# Fitting a nanobody to a bacterial YcfA family protein

How does a binder grip a surface that is charged in one place and oily in the next? That was the problem posed by our target, a bacterial YcfA family protein. Along one beta strand and its surroundings, lysine and arginines lay close to leucine, valine and methionine, with polar backbone running between them.

The target sequence: MSPRLPNITAKEAASAFAKAGFKLVGQRGSHARMKNAEGVQIVIPMHTGDIKRPLLKAAIKQAGLTETEFRKLL

The starting binder, a nanobody of 123 residues: QVQLQESGGGLVQAGDSLRLSCAASGRTSSLGYMGWFRQAPGKEREFVAASYWLTQYADSVKGRFTISRNNAKNTVYLQMNSLKPEDTAVYYCVAADKDGDVEISRPSDYDYWGQGTQVTVSS

The predicted pose of the binder on its target:
Amino acid sequence: MSPRLPNITAKEAASAFAKAGFKLVGQRGSHARMKNAEGVQIVIPMHTGDIKRPLLKAAIKQAGLTETEFRKLL
Amino acid sequence: QVQLQESGGGLVQAGDSLRLSCAASGRTSSLGYMGWFRQAPGKEREFVAASYWLTQYADSVKGRFTISRNNAKNTVYLQMNSLKPEDTAVYYCVAADKDGDVEISRPSDYDYWGQGTQVTVSS
């Protein structure tokens, strides 16, 4: 099994989620919340540098996407 | 603690552009989101745009308005292109402390408000 998910920043991840229909709705501290039209909500930790891979994978799963689907939005 | 001062409002014709500025002073290092709300006569205050780590616009202005920030000057700008009569409103600069929990479109979650600047778009 090979890794398919590149290292990306939180802003790059948020841009990809925007392409999947998610919009920023709020933020608590460094944690941004995005929501799509169906009411699905995800959380993205906003820090300098690349988002930690386990956090990115959790956000992708919360969004209801496969990693393959998410990668196509980068 | 933090004071916000808007400038750049005025009377323009439909299709024109206008740029609003908002300068923050005081303990500006505590600020997270900065942005803009507007209120037309007889209507509720309406979210326009806000920016911090991420940027969001109201659907009604997306593609026409651009928010930008100069963090070194603690200033936020709103470039308003392709203005329409329905954009007529008092525009308020807003800011929220970075420690707070912010729903980006909720007026009561913003800690600081400017006095407002009138934008009037005639047809």

Every structure and outcome here came from computational prediction, and none was measured. Residues are numbered sequentially along each chain, without an antibody numbering scheme.

At the start, the binder's CDR1 loop placed Y33 against target L24 and Q27. CDR2 reached target K23 and L24, the helix residue A14, and the loop around M46. CDR3 ran along the target strand at V25 and Q27 and offered acidic side chains to target R28 and R33. A script chose the edits, and each trial was built on and compared with the best design so far, the current lead.

## 1. Y33D and T55D

Predicted affinity for the variant carrying Y33D and T55D went down. Binder Y33 had rested against target L24 and Q27 and hydrogen-bonded to Q27, while T55 in CDR2 had no consistent partner. With both aspartates, the complex could not be modelled reliably. Putting a short, charged group where a ring had covered leucine may have been costly, but the two edits could not be separated. Neither was kept.

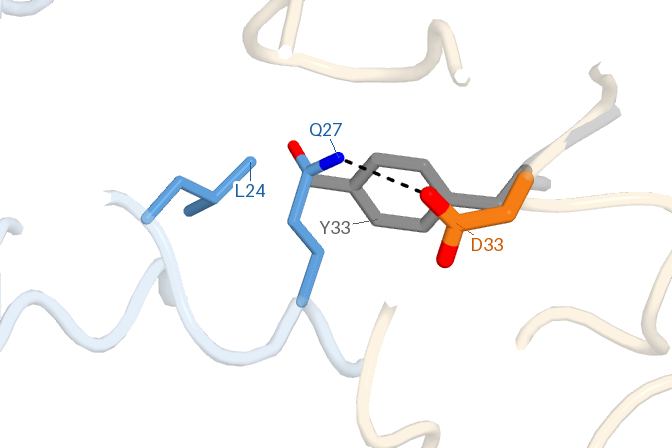
Binder edit Y33D beside target L24 and Q27, with the old side chain in gray, the new one in orange and target residues in blue. Dashes in these pictures mark polar contacts in a single prediction; the text goes by what most predictions agree on, which may be fewer bonds.

## 2. V102E

Checked in silico, V102E looked like a downgrade. Binder V102, in CDR3, had formed a backbone-to-backbone hydrogen bond with target Q27, and the glutamate variant had no dependable placement. An acid might seem attractive near target arginines, but it may have disturbed the loop shape behind that bond. Valine stayed.

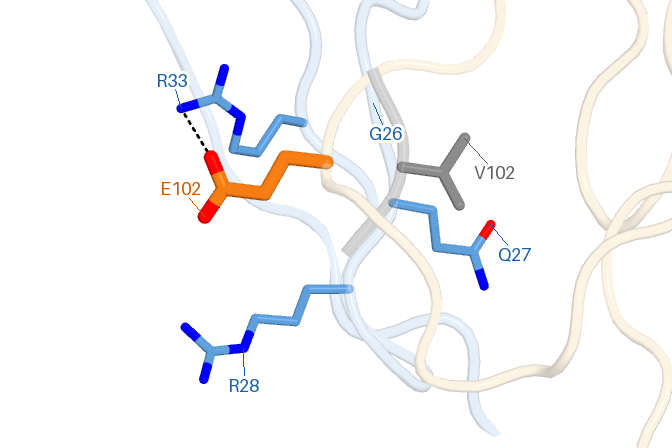
Binder edit V102E with target G26, Q27, R28 and R33.

## 3. Y52L

For Y52L, the modelled effect on binding was about neutral. Binder Y52 in CDR2 had only grazed target Q27, and leucine grazed Q27 and M46. Its neighbours shifted: binder W53 gained target A10, K11 and A14 but left H47, binder L54 left M46, and binder Y33 lost its hydrogen bond to Q27. These changes may have cancelled out, and the current lead stood.

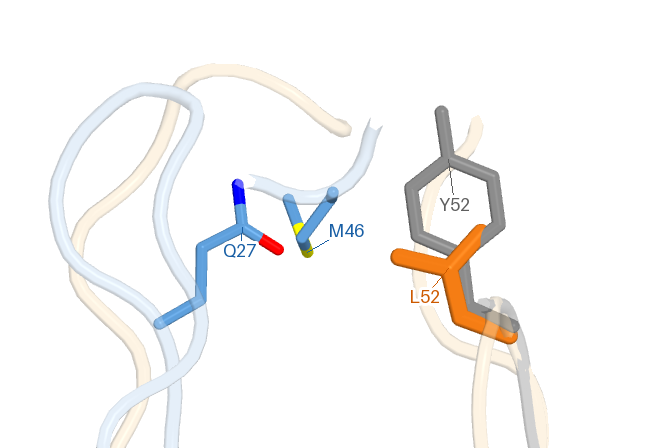
Binder edit Y52L with target Q27 and M46.

## 4. I104K

With I104K in the binder, binding was expected to weaken. I104 in CDR3 had nestled against target L24 and V25, its backbone hydrogen-bonded to that of V25. The lysine variant could not be placed with confidence. A charge among those oily side chains would probably give up water for little in return. The edit was dropped.

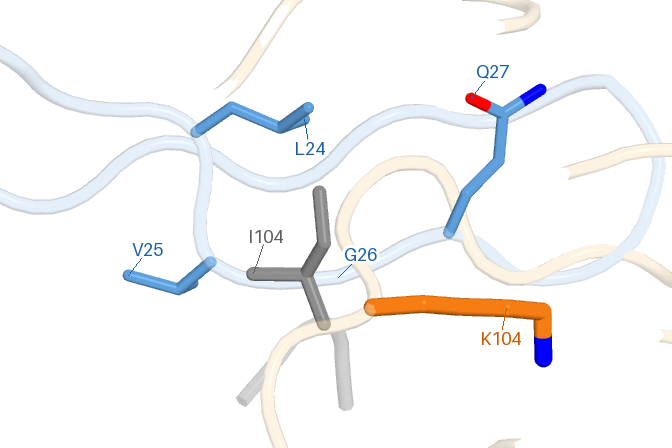
Binder edit I104K, laid onto the earlier design's pose, with target L24, V25, G26 and Q27.

## 5. Q56E

Predicted affinity rose with Q56E. Binder Q56 in CDR2 had lain against target K23 and L24. Glutamate, nearly identical in shape, preserved those contacts and added a salt bridge to K23, which already paired with binder D59. Adding a complementary charge without changing the fit was the likely benefit. This variant became the current lead.

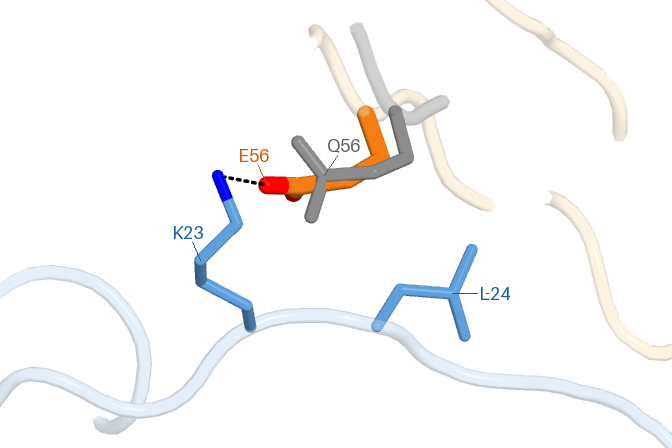
Binder edit Q56E with target K23 and L24.

## 6. L54I

The computed verdict on L54I was a downgrade. Binder L54 in CDR2 had touched target A14, L24 and M46, and isoleucine touched the same residues, so the contacts did not explain the loss. Isoleucine branches closer to the backbone, which may have suited this spot less well. Leucine stayed.

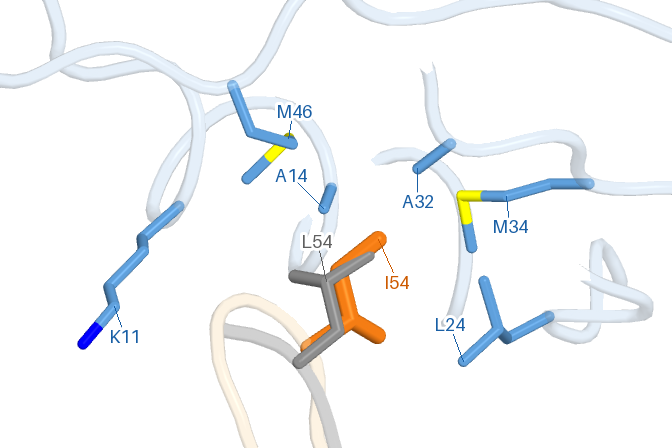
Binder edit L54I with target K11, A14, L24, A32, M34 and M46.

## 7. Y33R and E56L

Y33R and E56L together sent modelled binding sharply downward. Binder Y33 had covered target L24 and Q27, and binder E56 had paired with target K23. No trustworthy complex emerged for the variant. It traded a ring for a positive charge near a basic surface and also removed an acid. Either could have hurt, and both edits were discarded.

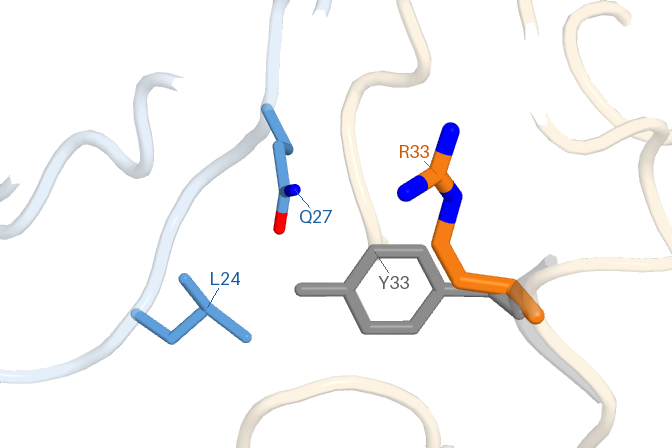
Binder edit Y33R, laid onto the earlier design's pose, with target L24 and Q27.

## 8. W53A and I104L

With W53A and I104L introduced, binding was expected to improve greatly. In the current lead, binder W53 in CDR2 had spread across target K11, M46, H47 and T48, whereas alanine reached only M46. Binder L104 retained isoleucine's contacts with target L24 and V25, including the backbone bond. The backbone of binder V102 also gained a hydrogen bond to target R33.

So a design could lose much of a side chain's contact and still fare better. Perhaps removing tryptophan relieved crowding, or leucine seated CDR3 better. Neither edit was tested alone, and both entered the current lead.

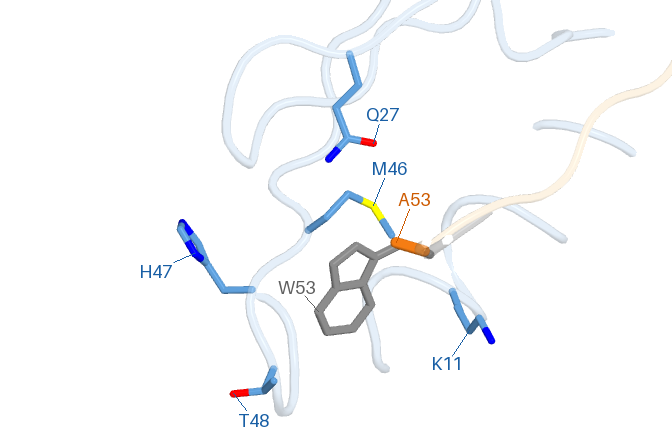
Binder edit W53A with target K11, Q27, M46, H47 and T48.

## 9. L104Q

Predicted affinity fell steeply with L104Q. Binder L104 had sat against target L24 and V25, and with glutamine the binding arrangement became uncertain. Glutamine is uncharged, so together with the lysine result this suggested that the patch disfavored polar side chains generally. Leucine was retained.

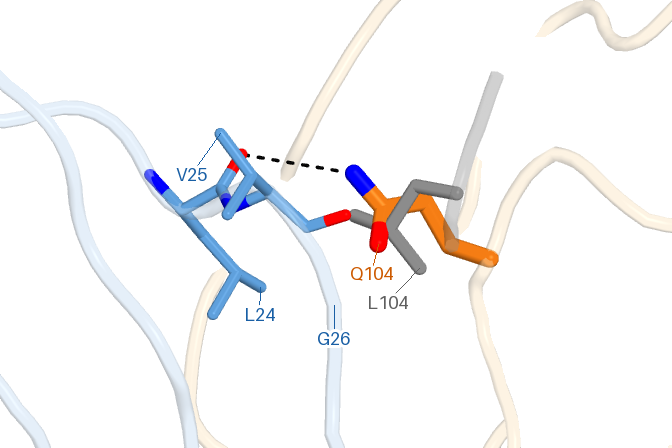
Binder edit L104Q with target L24, V25 and G26.

## 10. E56S and D101W

In silico, E56S with D101W looked like a major downgrade. Serine at binder position 56 still touched target L24, but lost K23 and a hydrogen bond to the L24 backbone. In CDR3, binder D101 had leaned on target R28 and formed a salt bridge with R33. Tryptophan spread over G26, Q27, R28 and R33 but could not pair charges.

Binder V102 also lost its bond to target R33, and binder L104 lost target V25. Broader contact, and relief of a possible repulsion between binder K62 and target K23, apparently could not compensate. The blame could not be divided, and neither edit was kept.

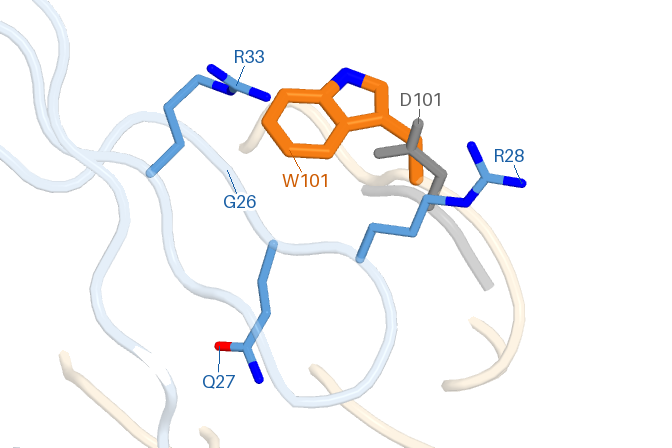
Binder edit D101W with target G26, Q27, R28 and R33.

## 11. Y33F

For Y33F, the computed direction of binding was upward. Phenylalanine kept the ring against target L24 and Q27 while giving up tyrosine's hydrogen bond to Q27, and binder A53 eased away from target M46. The contacts alone did not explain the gain. Possibly the ring was what mattered, and the hydroxyl cost more to shield from water than its bond repaid. F33 joined the current lead.

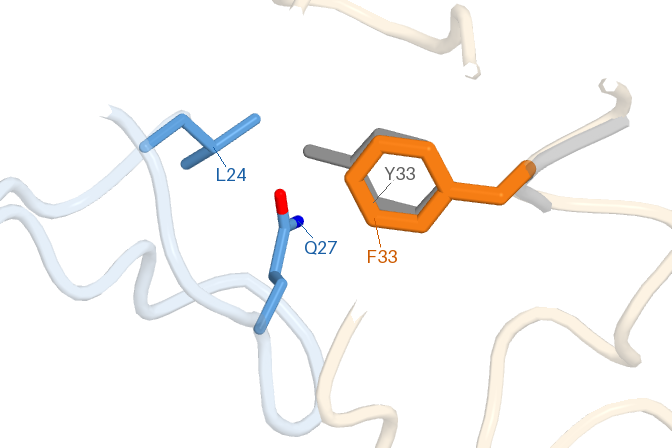
Binder edit Y33F with target L24 and Q27.

## 12. D97G

With D97G, binding was expected to stay about the same. Neither aspartate nor glycine at this CDR3 position touched the target consistently. An acid with no partner across the interface seemed to contribute little, and the current lead was unchanged.

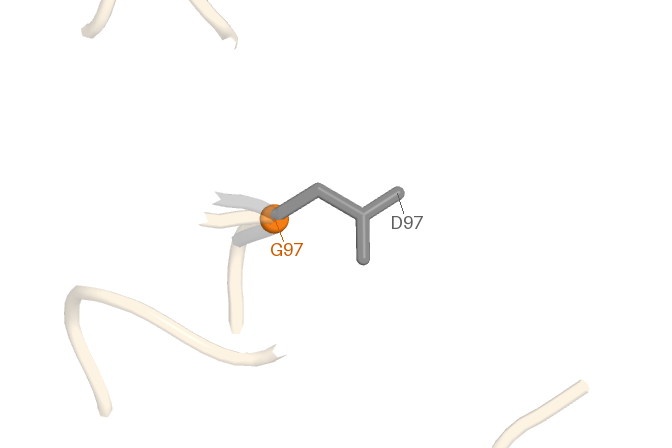
Binder edit D97G, with no target residue close enough to be drawn.

## 13. Y57F and E103S

Predicted affinity held about level with Y57F and E103S. Binder position 57, in CDR2, kept its backbone hydrogen bond to target K23. In CDR3, the salt bridge from binder E103 to target R33 became a hydrogen bond from serine. That may have sufficed because binder D101 was still there to offer R33 a negative charge. Neither edit was carried forward.

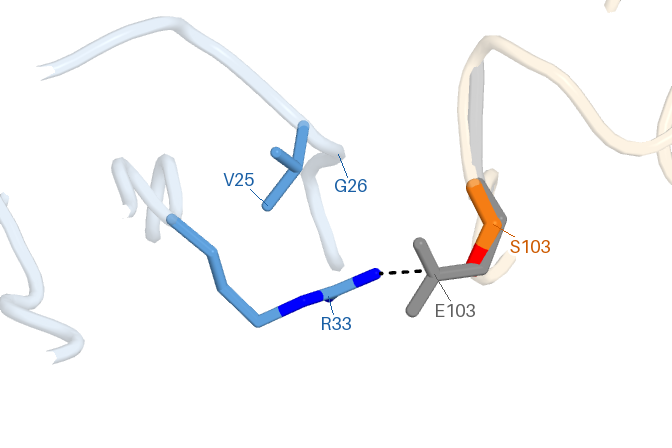
Binder edit E103S with target V25, G26 and R33.

## 14. Y57F

Checked alone in silico, Y57F looked like a wash. The binder's bond to target K23 came from the backbone here, so it survived the loss of the hydroxyl. This also suggested that E103S had been roughly neutral in the previous trial. The current lead kept tyrosine.

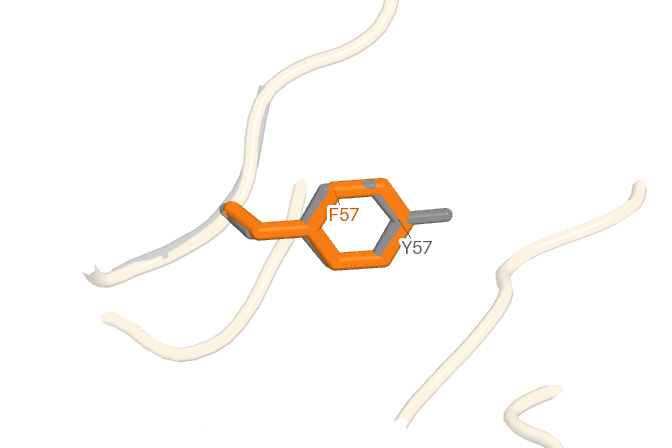
Binder edit Y57F, with no target residue close enough to be drawn.

## 15. V102H

V102H moved modelled binding downward. Histidine preserved the backbone pairing with target Q27 but lost the backbone hydrogen bond to target R33, while binder L104 gained contact with target G26. As glutamate had also fared worse here, compact, beta-branched valine may have held the loop in a favorable shape. It stayed.

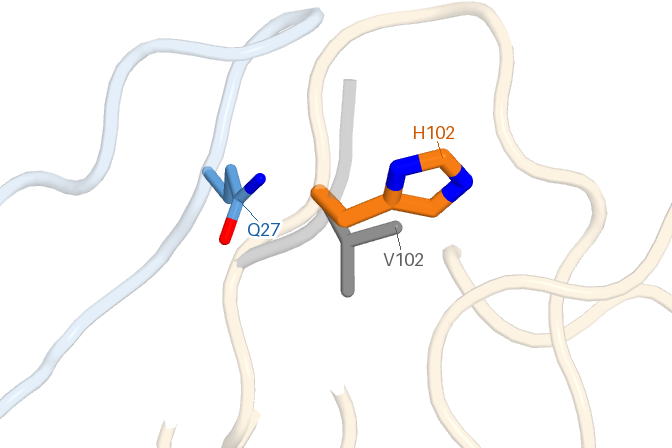
Binder edit V102H with target Q27.

## 16. A53I

With A53I introduced, little change in binding was expected. Binder A53 had only brushed target K11 and M46, and isoleucine made fuller contact with both. Extra nonpolar surface apparently bought little at this position, so the current lead kept alanine.

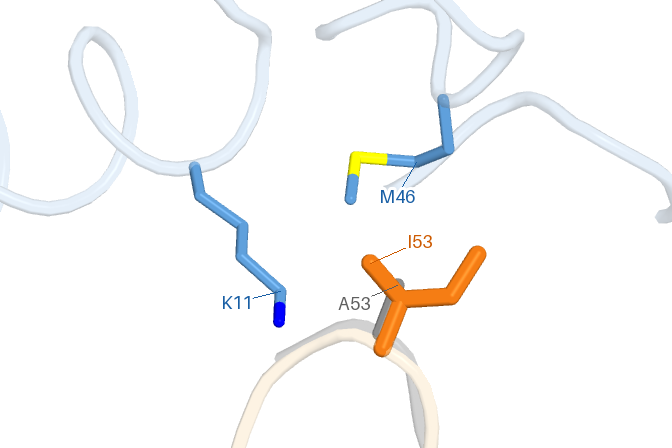
Binder edit A53I with target K11 and M46.

## 17. A53Q

Predicted affinity went up with A53Q. Where alanine had scarcely reached the target, glutamine lay against M46 and hydrogen-bonded to both Q27 and the M46 backbone. Since isoleucine had added contact without benefit, the amide's polar bonds were the likely advantage. Q53 entered the current lead.

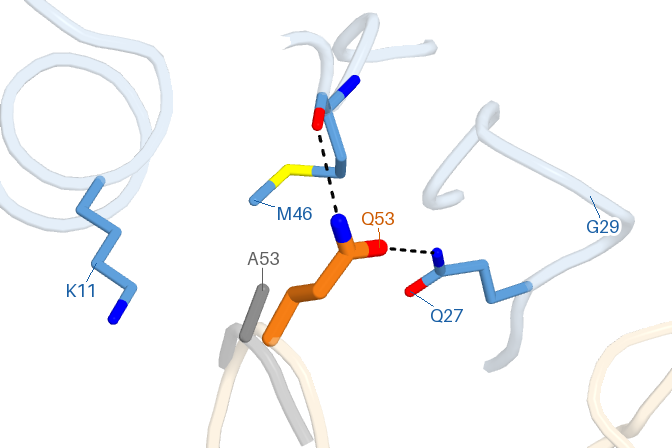
Binder edit A53Q with target K11, Q27, G29 and M46.

## What this target wanted from a binder

The best design carried Y33F, W53Q, Q56E and I104L. It was predicted to bind far better than the start, with a confidently modelled interface.

Its sequence: QVQLQESGGGLVQAGDSLRLSCAASGRTSSLGFMGWFRQAPGKEREFVAASYQLTEYADSVKGRFTISRNNAKNTVYLQMNSLKPEDTAVYYCVAADKDGDVELSRPSDYDYWGQGTQVTVSS

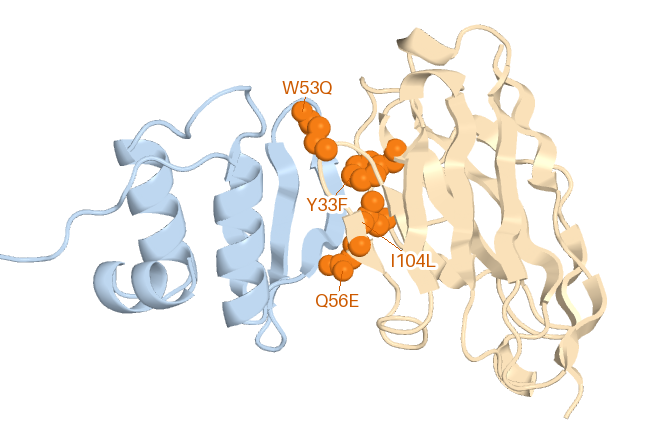
The final complex, with the target in pale blue, the binder in pale orange and the side chains that differ from the start as orange spheres.

The predictions favored nonpolar side chains around target L24: phenylalanine at binder position 33, leucine at 54, and leucine at 104, which also covered target V25. Beside them, they favored valine at binder 102, where the backbone bonded to target Q27 and R33, and glutamine at binder 53, linking target Q27 to the M46 backbone.

Acids belonged where they had a partner. Glutamate at binder 56 joined D59 at target K23, while binder D101 and E103 met target R33. The E103 charge seemed dispensable, and D101 was never changed alone. Binder positions 52, 57 and 97 tolerated the substitutions tried.

The predictions argued against lysine or glutamine at binder 104, isoleucine at 54, and glutamate or histidine at 102. Charges at binder 33 and the loss of acids at 56 and 101 also looked unfavorable, though only in paired edits. Throughout, matching each side chain to its local partners appeared to matter more than covering extra surface.